Engineer: An arginine on a loop of the target, a single-stranded DNA-binding protein, is held by the backbone of an antibody Fv's light chain. Residues are numbered sequentially along each chain.

Target: MPELKSWERSQICGNIGSVEVKRSREQTPYIEMRVCVDRHSGGNKQAVWYKVLMFGTMARDGEALKARYTIGRQVIVEGRPQNEAYKKGDGSAGLDQAIIAISMPELVGSRQQAKAA

Starting Fv: VH: QVQLPESGPRLVKPSETLSLTCSVSGESIDSWKSLWTWIRQHPGKGLEWIGNINYEGYANYSPSLKTRLTISIDTSKNQFYLRLNSATAADTAVYYCARREPPSILSILYPQGMGVWGQGTTVTVSS VL: DIVMTQSPLSLPVTPGEPASISCRSSQSLLDSKGKNALDWYLQKPGQSPQLLIYLASNRASGVPDRFSGSGSGTYFTLKISRVEAEDVGVYYCMQGLRIPDTFGQGTKVEIK

Here is the predicted structure of the unmutated complex.
Amino acid sequence: MPELKSWERSQICGNIGSVEVKRSREQTPYIEMRVCVDRHSGGNKQAVWYKVLMFGTMARDGEALKARYTIGRQVIVEGRPQNEAYKKGDGSAGLDQAIIAISMPELVGSRQQAKAA
Amino acid sequence: QVQLPESGPRLVKPSETLSLTCSVSGESIDSWKSLWTWIRQHPGKGLEWIGNINYEGYANYSPSLKTRLTISIDTSKNQFYLRLNSATAADTAVYYCARREPPSILSILYPQGMGVWGQGTTVTVSS
Amino acid sequence: DIVMTQSPLSLPVTPGEPASISCRSSQSLLDSKGKNALDWYLQKPGQSPQLLIYLASNRASGVPDRFSGSGSGTYFTLKISRVEAEDVGVYYCMQGLRIPDTFGQGTKVEIK
Repeated sequence: MPELKSWERSQICGNIGSVEVKRSREQTPYIEMRVCVDRHSGGNKQAVWYKVLMFGTMARDGEALKARYTIGRQVIVEGRPQNEAYKKGDGSAGLDQAIIAISMPELVGSRQQAKAA
Repeated sequence: QVQLPESGPRLVKPSETLSLTCSVSGESIDSWKSLWTWIRQHPGKGLEWIGNINYEGYANYSPSLKTRLTISIDTSKNQFYLRLNSATAADTAVYYCARREPPSILSILYPQGMGVWGQGTTVTVSS
Repeated sequence: DIVMTQSPLSLPVTPGEPASISCRSSQSLLDSKGKNALDWYLQKPGQSPQLLIYLASNRASGVPDRFSGSGSGTYFTLKISRVEAEDVGVYYCMQGLRIPDTFGQGTKVEIK
């Protein structure tokens, strides 16, 4: 093999803003969860939104999972980072920050309110 | 190394069912990211997409064959299957199985092409 | 069904020179995220098809960099910067945007 296997891993902790049960055009089921992470830098706070994608066994009973992963809950997500640049409506650059979950998002403690997107 | 050998009868009589098996090796067929695909090529002609199936058993079919066509999957045997009822001479072709590439975020929403193909098996429908 | 039309259908080539094949779709293959669901395949004589290009411009693993894909919407081009003898065969474009997936008629590339 010309190179050894490389890998990337990301972990975030944030609050659930939305959970959608989806199917691709070919009917592959998945869950799209939007998670807000507050970043602090130089005394400033910035809300950063992640698209968390759950596939395979993690999407098997998506409606039950949607009932469990309610808006405002805090979760820890671990997975493979997948980022995609796009062009916004005004012509400027945007970034879809996504994580392909490798395990079920871990619910943390008490319920917290979802942050605005 | 993923391999997709096709197998089944090479001669089928008209009106009988054309049945083929794709045996997947080197990877589990029980993969949310893969679409297990059948494609055929008539003698001297181009490629024709027949259909695909996902790991849950949801199949998509070419409209021209849909009424006669069944694609199925058996994850315990790591195989997927093609059944085409009421075969006619027009079904004579080389039949390929194929897998779409393993995913990135792009592949689940916009599946990548067929990156792995079987060697093909010729099926002749004649008396 | 989305109709895929290739041009030319026959392309005699001289080794060492560039070659170009076009593919036109009856509907746009461009989505809202700027991706084009267009693949290119090569079927060498006596072999199964092999993927060259996916999503209009991405080379598949192991494909030499003399192959490049471009285009958007309804018009796409496969270019070979310097044709080699091993590049002979039939080239197909395919759209994967809408079921059923559909192929072009093929372009036969052969040494003249």

What surrounds that arginine?

Analyst: It is target R25, hydrogen-bonded to light G96 and L97. The heavy chain covers neighbouring E26 and Q27, pairs its E56 with target R23, and lays hydrophobic side chains against target Y30, L53 and F55. Every structure and binding outcome here is computed, not measured.

Engineer: Does heavy L106->N + heavy L109->F + heavy P111->S + light G96->K improve binding, or is it a liability?

Analyst: It's a predicted liability, so the starting design remains the running best. Originally, heavy L109 rests on target Y30, heavy P111 on E26, and heavy L106 grazes E84. The mutant cannot be placed reliably, so its contacts offer no explanation, though a lysine beside target R25 could be repelled.

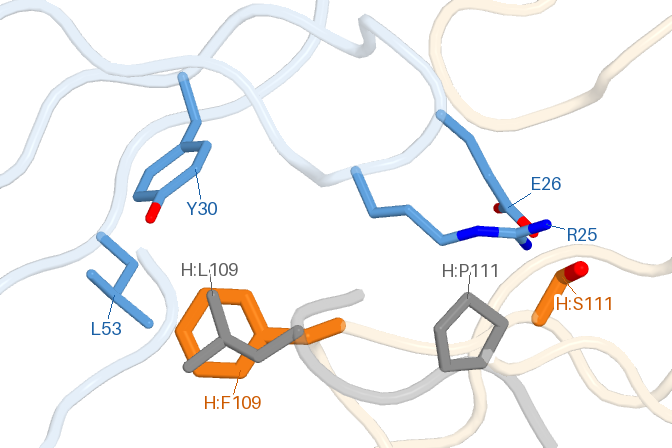
Heavy L109->F and P111->S near target R25, E26, Y30 and L53, with old side chains gray, new ones orange and target residues blue. The close-ups each come from a single predicted structure, whose polar contacts are dashed; the description keeps to bonds found in a majority of the models.

Engineer: What happens to binding with heavy L35->V + heavy L106->Y + light R98->E?

Analyst: Predicted binding improves, and this becomes the running best. Heavy V35 still meets target E26, heavy Y106 only brushes E84, and light E98 only brushes R25. Heavy Y58 gains target R23, while light L97 loses its bond to R25. Reversing a positive charge near that arginine may help, but the contacts say little.

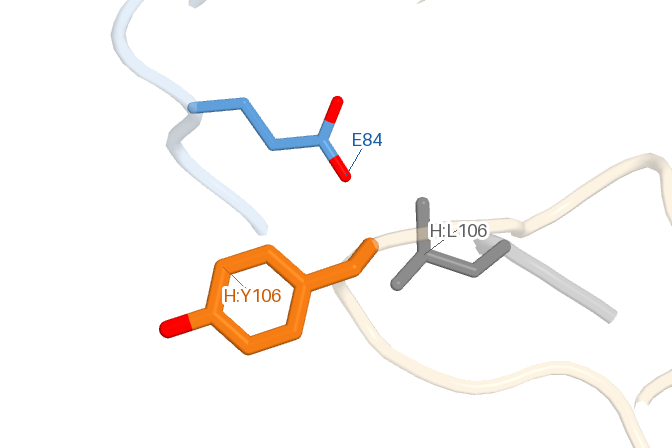
Heavy L106->Y beside target E84, with the old binder laid onto the new pose.

Engineer: Does heavy S31->N + heavy R100->K + heavy I105->D + heavy G113->Y make a better or a worse binder?

Analyst: A better binder, by prediction, and all four replacements carry forward. The pose shifts. Heavy 105 trades contact with target Q82 for a salt bridge to K5 and contact with R80. Heavy K100 stays near target R25 but adds a bridge to E26, while heavy 31 and 113 make no lasting contact. The new charge pairs plausibly outweigh a lost bridge between light K33 and target D96.

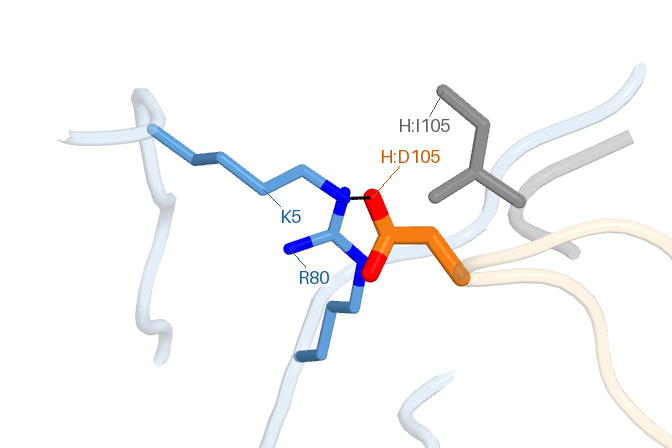
Heavy I105->D with target K5 and R80, the old binder laid onto the new pose.

Engineer: Predict the consequence of heavy Y58->A + heavy I108->P + heavy Q112->M for target engagement.

Analyst: Stronger engagement is expected, making this the running best. Heavy P108 keeps target F55 but releases S24 and T28, and heavy M112 settles against E26, which glutamine only skimmed. Heavy A58 retains target Q27. Hydrogen bonds appear from heavy A59 and N60 to Q27, and from heavy N52 to E26, perhaps because removing the tyrosine lets that loop approach.

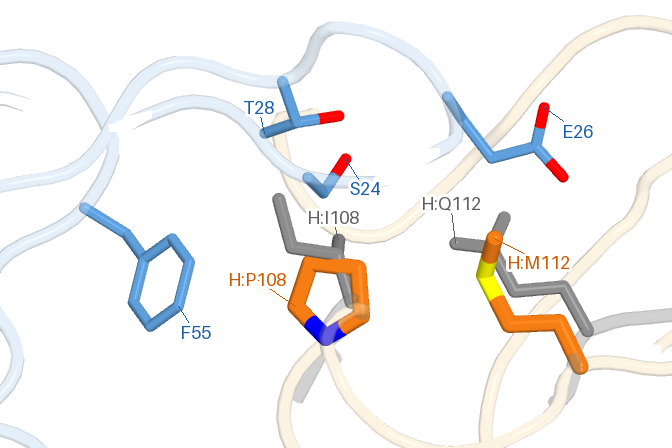
Heavy I108->P and Q112->M with target S24, E26, T28 and F55.

Engineer: Is heavy Y106->I + heavy L109->P + light G96->Y an improvement or a liability?

Analyst: A large predicted liability, so it is dropped. Heavy I106 still touches target Q82, and light Y96 keeps the backbone bond to R25. But heavy L109 lies across target S24, Y30, L53 and F55, and proline holds none of them. Uncovering that largely hydrophobic patch is a likely cost.

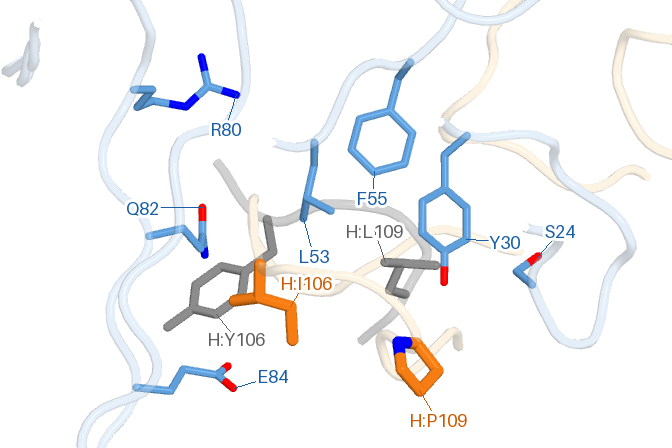
Heavy L109->P and Y106->I with target S24, Y30, L53, F55, R80, Q82 and E84.

Engineer: How does binding respond to heavy N52->R + heavy A58->V + light L97->W?

Analyst: Predicted binding stays about level, and the running best stands. Heavy R52 turns a hydrogen bond with target E26 into a salt bridge, and light W97 leans on R25. However, heavy 58, 59 and 60 all lose target Q27, so gains and losses may cancel.

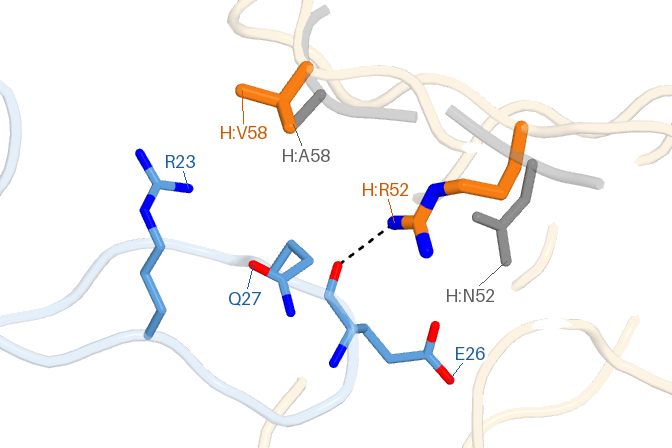
Heavy N52->R and A58->V with target R23, E26 and Q27.

Engineer: Is the binder better or worse with heavy K100->I + heavy D105->H + heavy P108->S + light E98->K?

Analyst: Much worse in the prediction, and nothing is kept. Heavy I100 forfeits the bridge to target E26, and heavy H105 loses the one aspartate now makes with R80. Heavy S108 only grazes target F55, and light K98 returns positive charge near R25. The broken charge pairs are plausible causes.

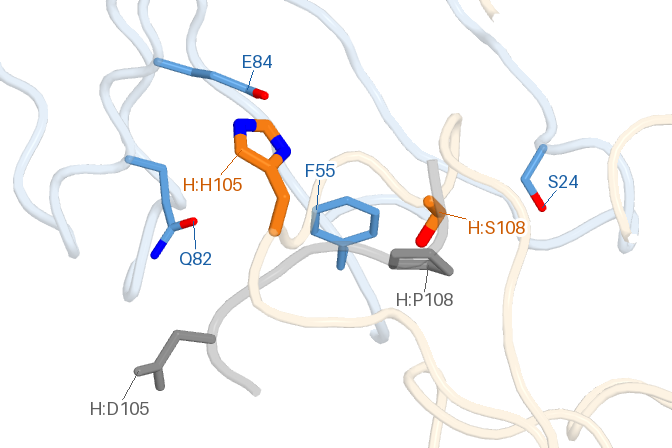
Heavy D105->H and P108->S with target S24, F55, Q82 and E84, the old binder laid onto the new pose.

Engineer: What does heavy Y106->N + heavy L109->I + light G96->D do to engagement?

Analyst: Far weaker engagement is predicted, so the running best holds. Heavy N106 gains hydrogen bonds to target R80 and Q82, but heavy D105 loses its R80 bridge. Heavy I109 reaches target T28 and gives up L53. Light D96 pairs with target R25 yet also sits near E26, whose like charge may offset the attraction.

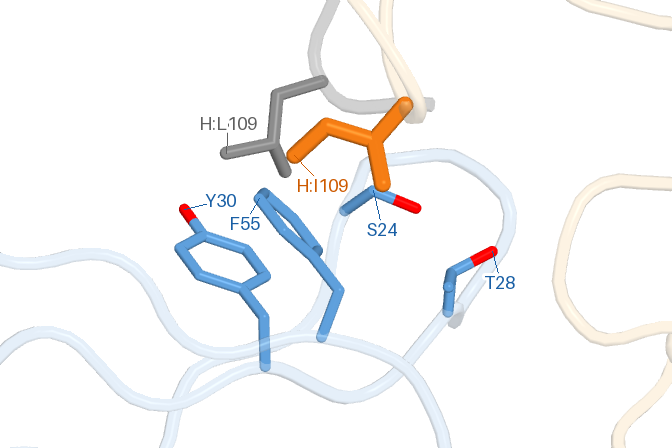
Heavy L109->I with target S24, T28, Y30 and F55, the old binder laid onto the new pose.

Engineer: Does heavy S34->Y help binding or hurt it?

Analyst: Neither; it's predicted to be neutral and isn't kept. Serine and tyrosine both lack steady contact with the target. Heavy Y110 loses its hold on target Q82 and E84, at little apparent cost.

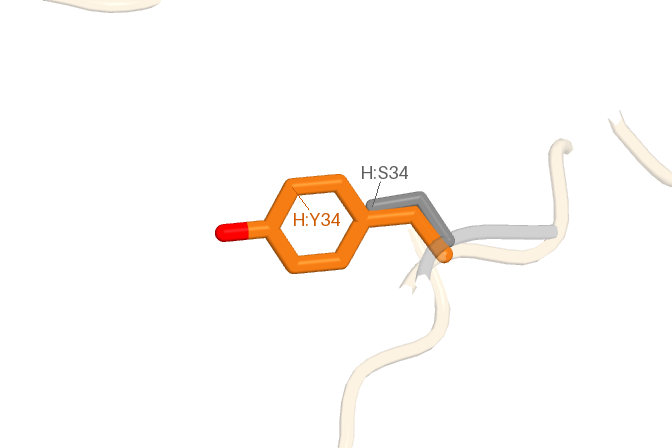
Heavy S34->Y, with no target residue close enough to draw.

Engineer: What happens when the binder carries heavy N54->G + heavy Y110->N + light I99->L?

Analyst: Modelled binding stays roughly level, leaving the running best unchanged. Heavy G54 loses asparagine's bonds to the target backbone at E26 and Q27, and heavy N110 keeps only a trace of tyrosine's contact with E84. Light 99 moves from target R25 to E26. New hydrogen bonds from heavy N60 to target E26 and heavy D105 to Q82 may compensate.

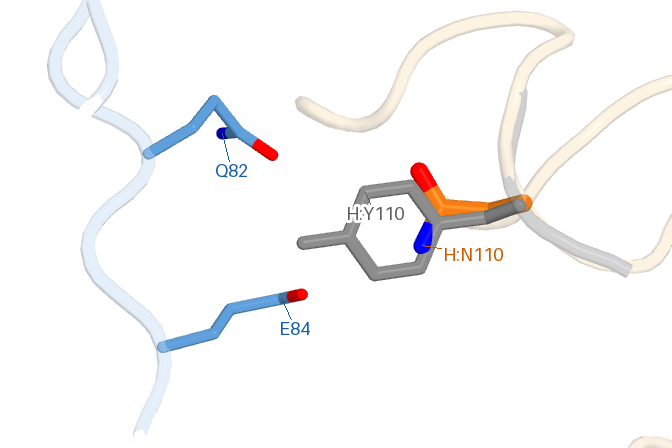
Heavy Y110->N with target Q82 and E84.

Engineer: Would heavy S107->A give a better or a worse binder?

Analyst: A better one, as computed, and it becomes the running best. Serine touches target F55 and I100 and makes a backbone bond with Q82, whereas alanine merely brushes Q82. Heavy L109 also loses target S24 and L53, and heavy N52 its bond to E26. But heavy Y106 now lies against target E8 and R80 and bonds to the E8 backbone, so the benefit seems to come through repositioning this neighbour.

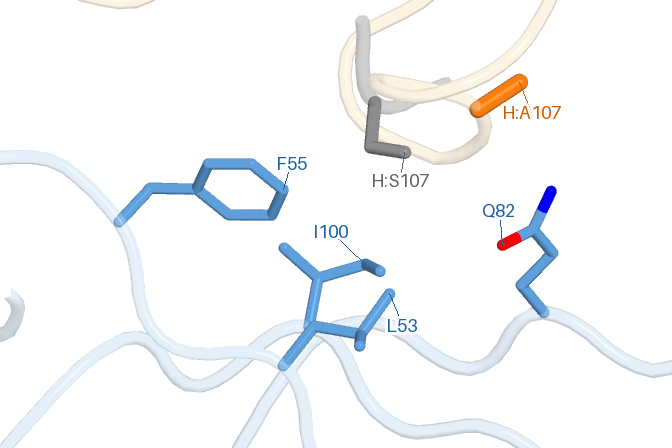
Heavy S107->A with target L53, F55, Q82 and I100.

Engineer: Predict engagement for heavy N54->Q + heavy D105->E + light G96->H + light I99->L.

Analyst: Much weaker engagement is expected, and the mutant is set aside. The original residues hold target Q27 through heavy N54, R80 through heavy D105, and R25 through light G96 and I99. Although three replacements are conservative, no dependable pose emerges, so the cause is unresolved.

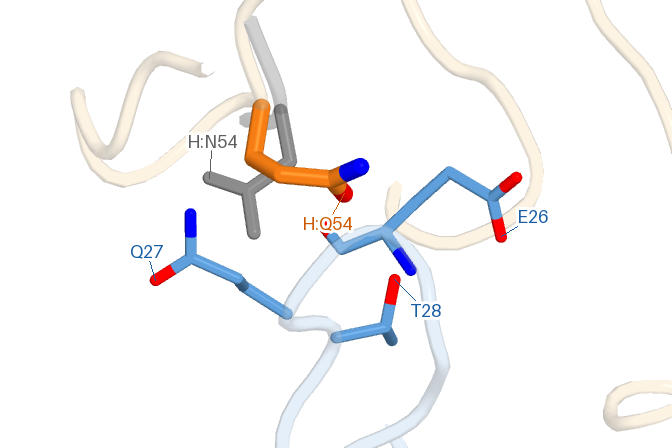
Heavy N54->Q with target E26, Q27 and T28, the mutant laid onto the earlier pose.

Engineer: Does heavy Y55->V improve binding, or is it a liability?

Analyst: It's a predicted liability, so tyrosine stays. Its ring rests on target P29, which valine seems too short to reach. Heavy E56 also loses its bridge to target R23, and heavy Y106 leaves E8, suggesting that the ring steadies the wider interface.

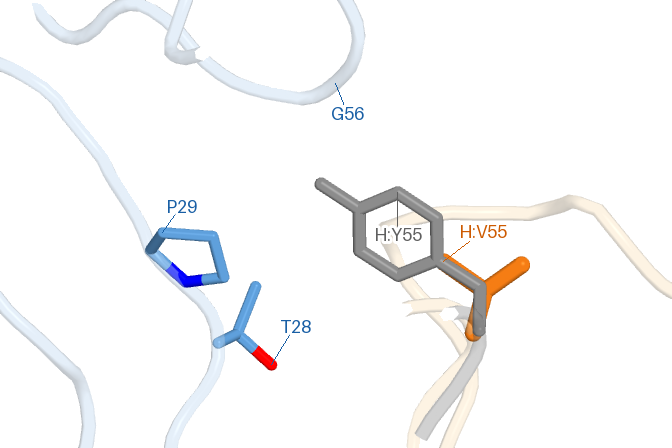
Heavy Y55->V with target T28, P29 and G56.

Engineer: What becomes of binding with heavy D105->E + heavy Y106->N + heavy P108->N + light D101->E?

Analyst: Predicted binding deteriorates sharply, and the running best stands. Heavy E105 fails to keep the target R80 bridge despite its charge, so geometry probably matters too. Heavy N106 loses tyrosine's contacts with target E8, P81 and Q82, and heavy N108 keeps F55 but not I100. Light E101 still pairs with target R25, but its longer side chain approaches acidic E26.

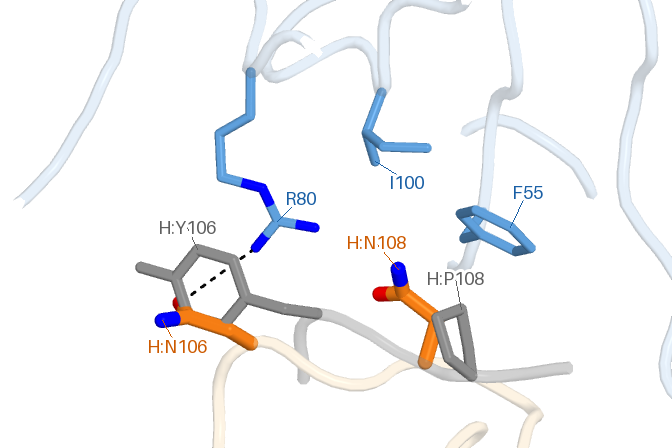
Heavy Y106->N and P108->N with target F55, R80 and I100, the old binder laid onto the new pose.

Engineer: Is heavy N52->D a change for better or worse?

Analyst: Far worse by prediction, so asparagine remains. It only skims target E26, and aspartate makes no steady contact. The pose shifts, breaking the bridge from heavy K100 to target E26 and the backbone bond from heavy Y106 to Q82. Repulsion from E26 is a reasonable inference, since arginine here was tolerated in an earlier combination.

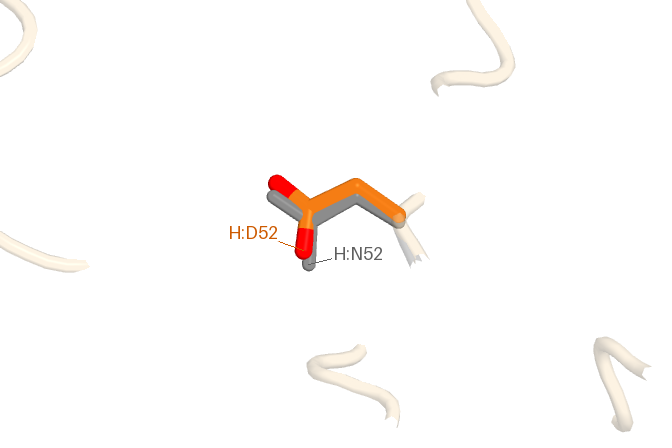
Heavy N52->D, the old binder laid onto the new pose, with no target residue close enough to draw.

Engineer: What follows for engagement from heavy K33->L?

Analyst: Little change is expected, and the replacement isn't adopted. Neither side chain engages the target steadily, which may explain why removing the charge matters so little.

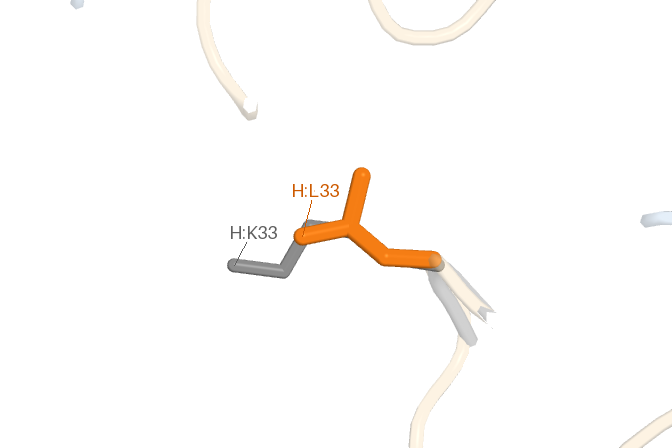
Heavy K33->L, with no target residue near enough to show.

Engineer: Is heavy N52->R + heavy D105->Q + light D101->Y a gain or a liability?

Analyst: A large predicted liability, and it is dropped. Heavy R52 bridges to target E26, and light Y101 hydrogen-bonds there too. But heavy 105 and light 101 lose their bridges to target R80 and R25, and heavy 58 to 60 again release Q27. Extra attention to E26 apparently cannot repay those losses.

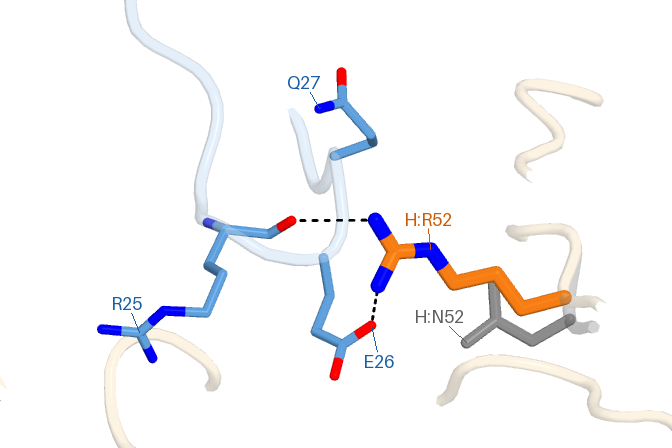
Heavy N52->R with target R25, E26 and Q27.

Engineer: Which design comes out best overall?

Analyst: The one completed by heavy S107->A. It is predicted to bind far better than the start, with a confidently modelled interface.

Final Fv: VH: QVQLPESGPRLVKPSETLSLTCSVSGESIDNWKSVWTWIRQHPGKGLEWIGNINYEGAANYSPSLKTRLTISIDTSKNQFYLRLNSATAADTAVYYCARKEPPSDYAPLYPMYMGVWGQGTTVTVSS VL: DIVMTQSPLSLPVTPGEPASISCRSSQSLLDSKGKNALDWYLQKPGQSPQLLIYLASNRASGVPDRFSGSGSGTYFTLKISRVEAEDVGVYYCMQGLEIPDTFGQGTKVEIK

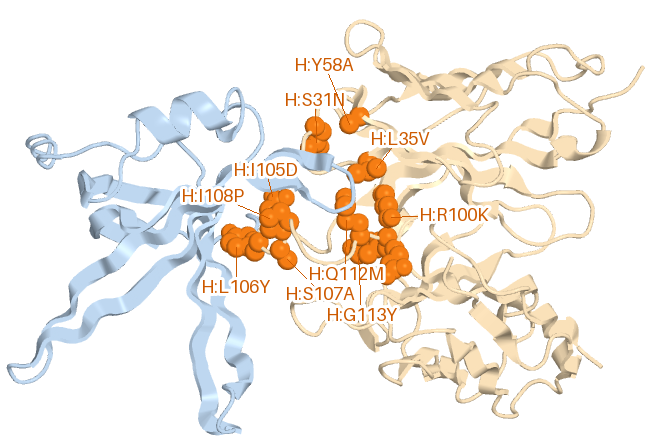
The final complex, with the target pale blue, the binder pale orange and side chains that differ from the start as orange spheres.

Engineer: What does this target want from a binder?

Analyst: The predictions favor matched charges around its loop. Target R25 takes backbone bonds from light 96 to 98 and a bridge from light D101, while target E26 takes heavy K100, with heavy V35 and M112 alongside. Target Q27 takes hydrogen bonds from heavy N54, A59 and N60, with a small alanine at heavy 58. Further out, acidic heavy E56 and D105 pair with target R23 and R80.

They also favor hydrophobic cover: heavy W32, P108 and L109 on target F55, that leucine also on Y30, and heavy Y55 on P29. Alanine at heavy 107 appears to let the Y106 ring settle against target E8 and R80.

The clearest things to avoid are aspartate at heavy 52 and shrinking heavy Y55 to valine, each tested alone. Every mutant replacing heavy D105, Y106, P108 or L109, or light G96 or D101, also fares worse in the predictions, but always alongside other replacements, so their individual importance remains an inference.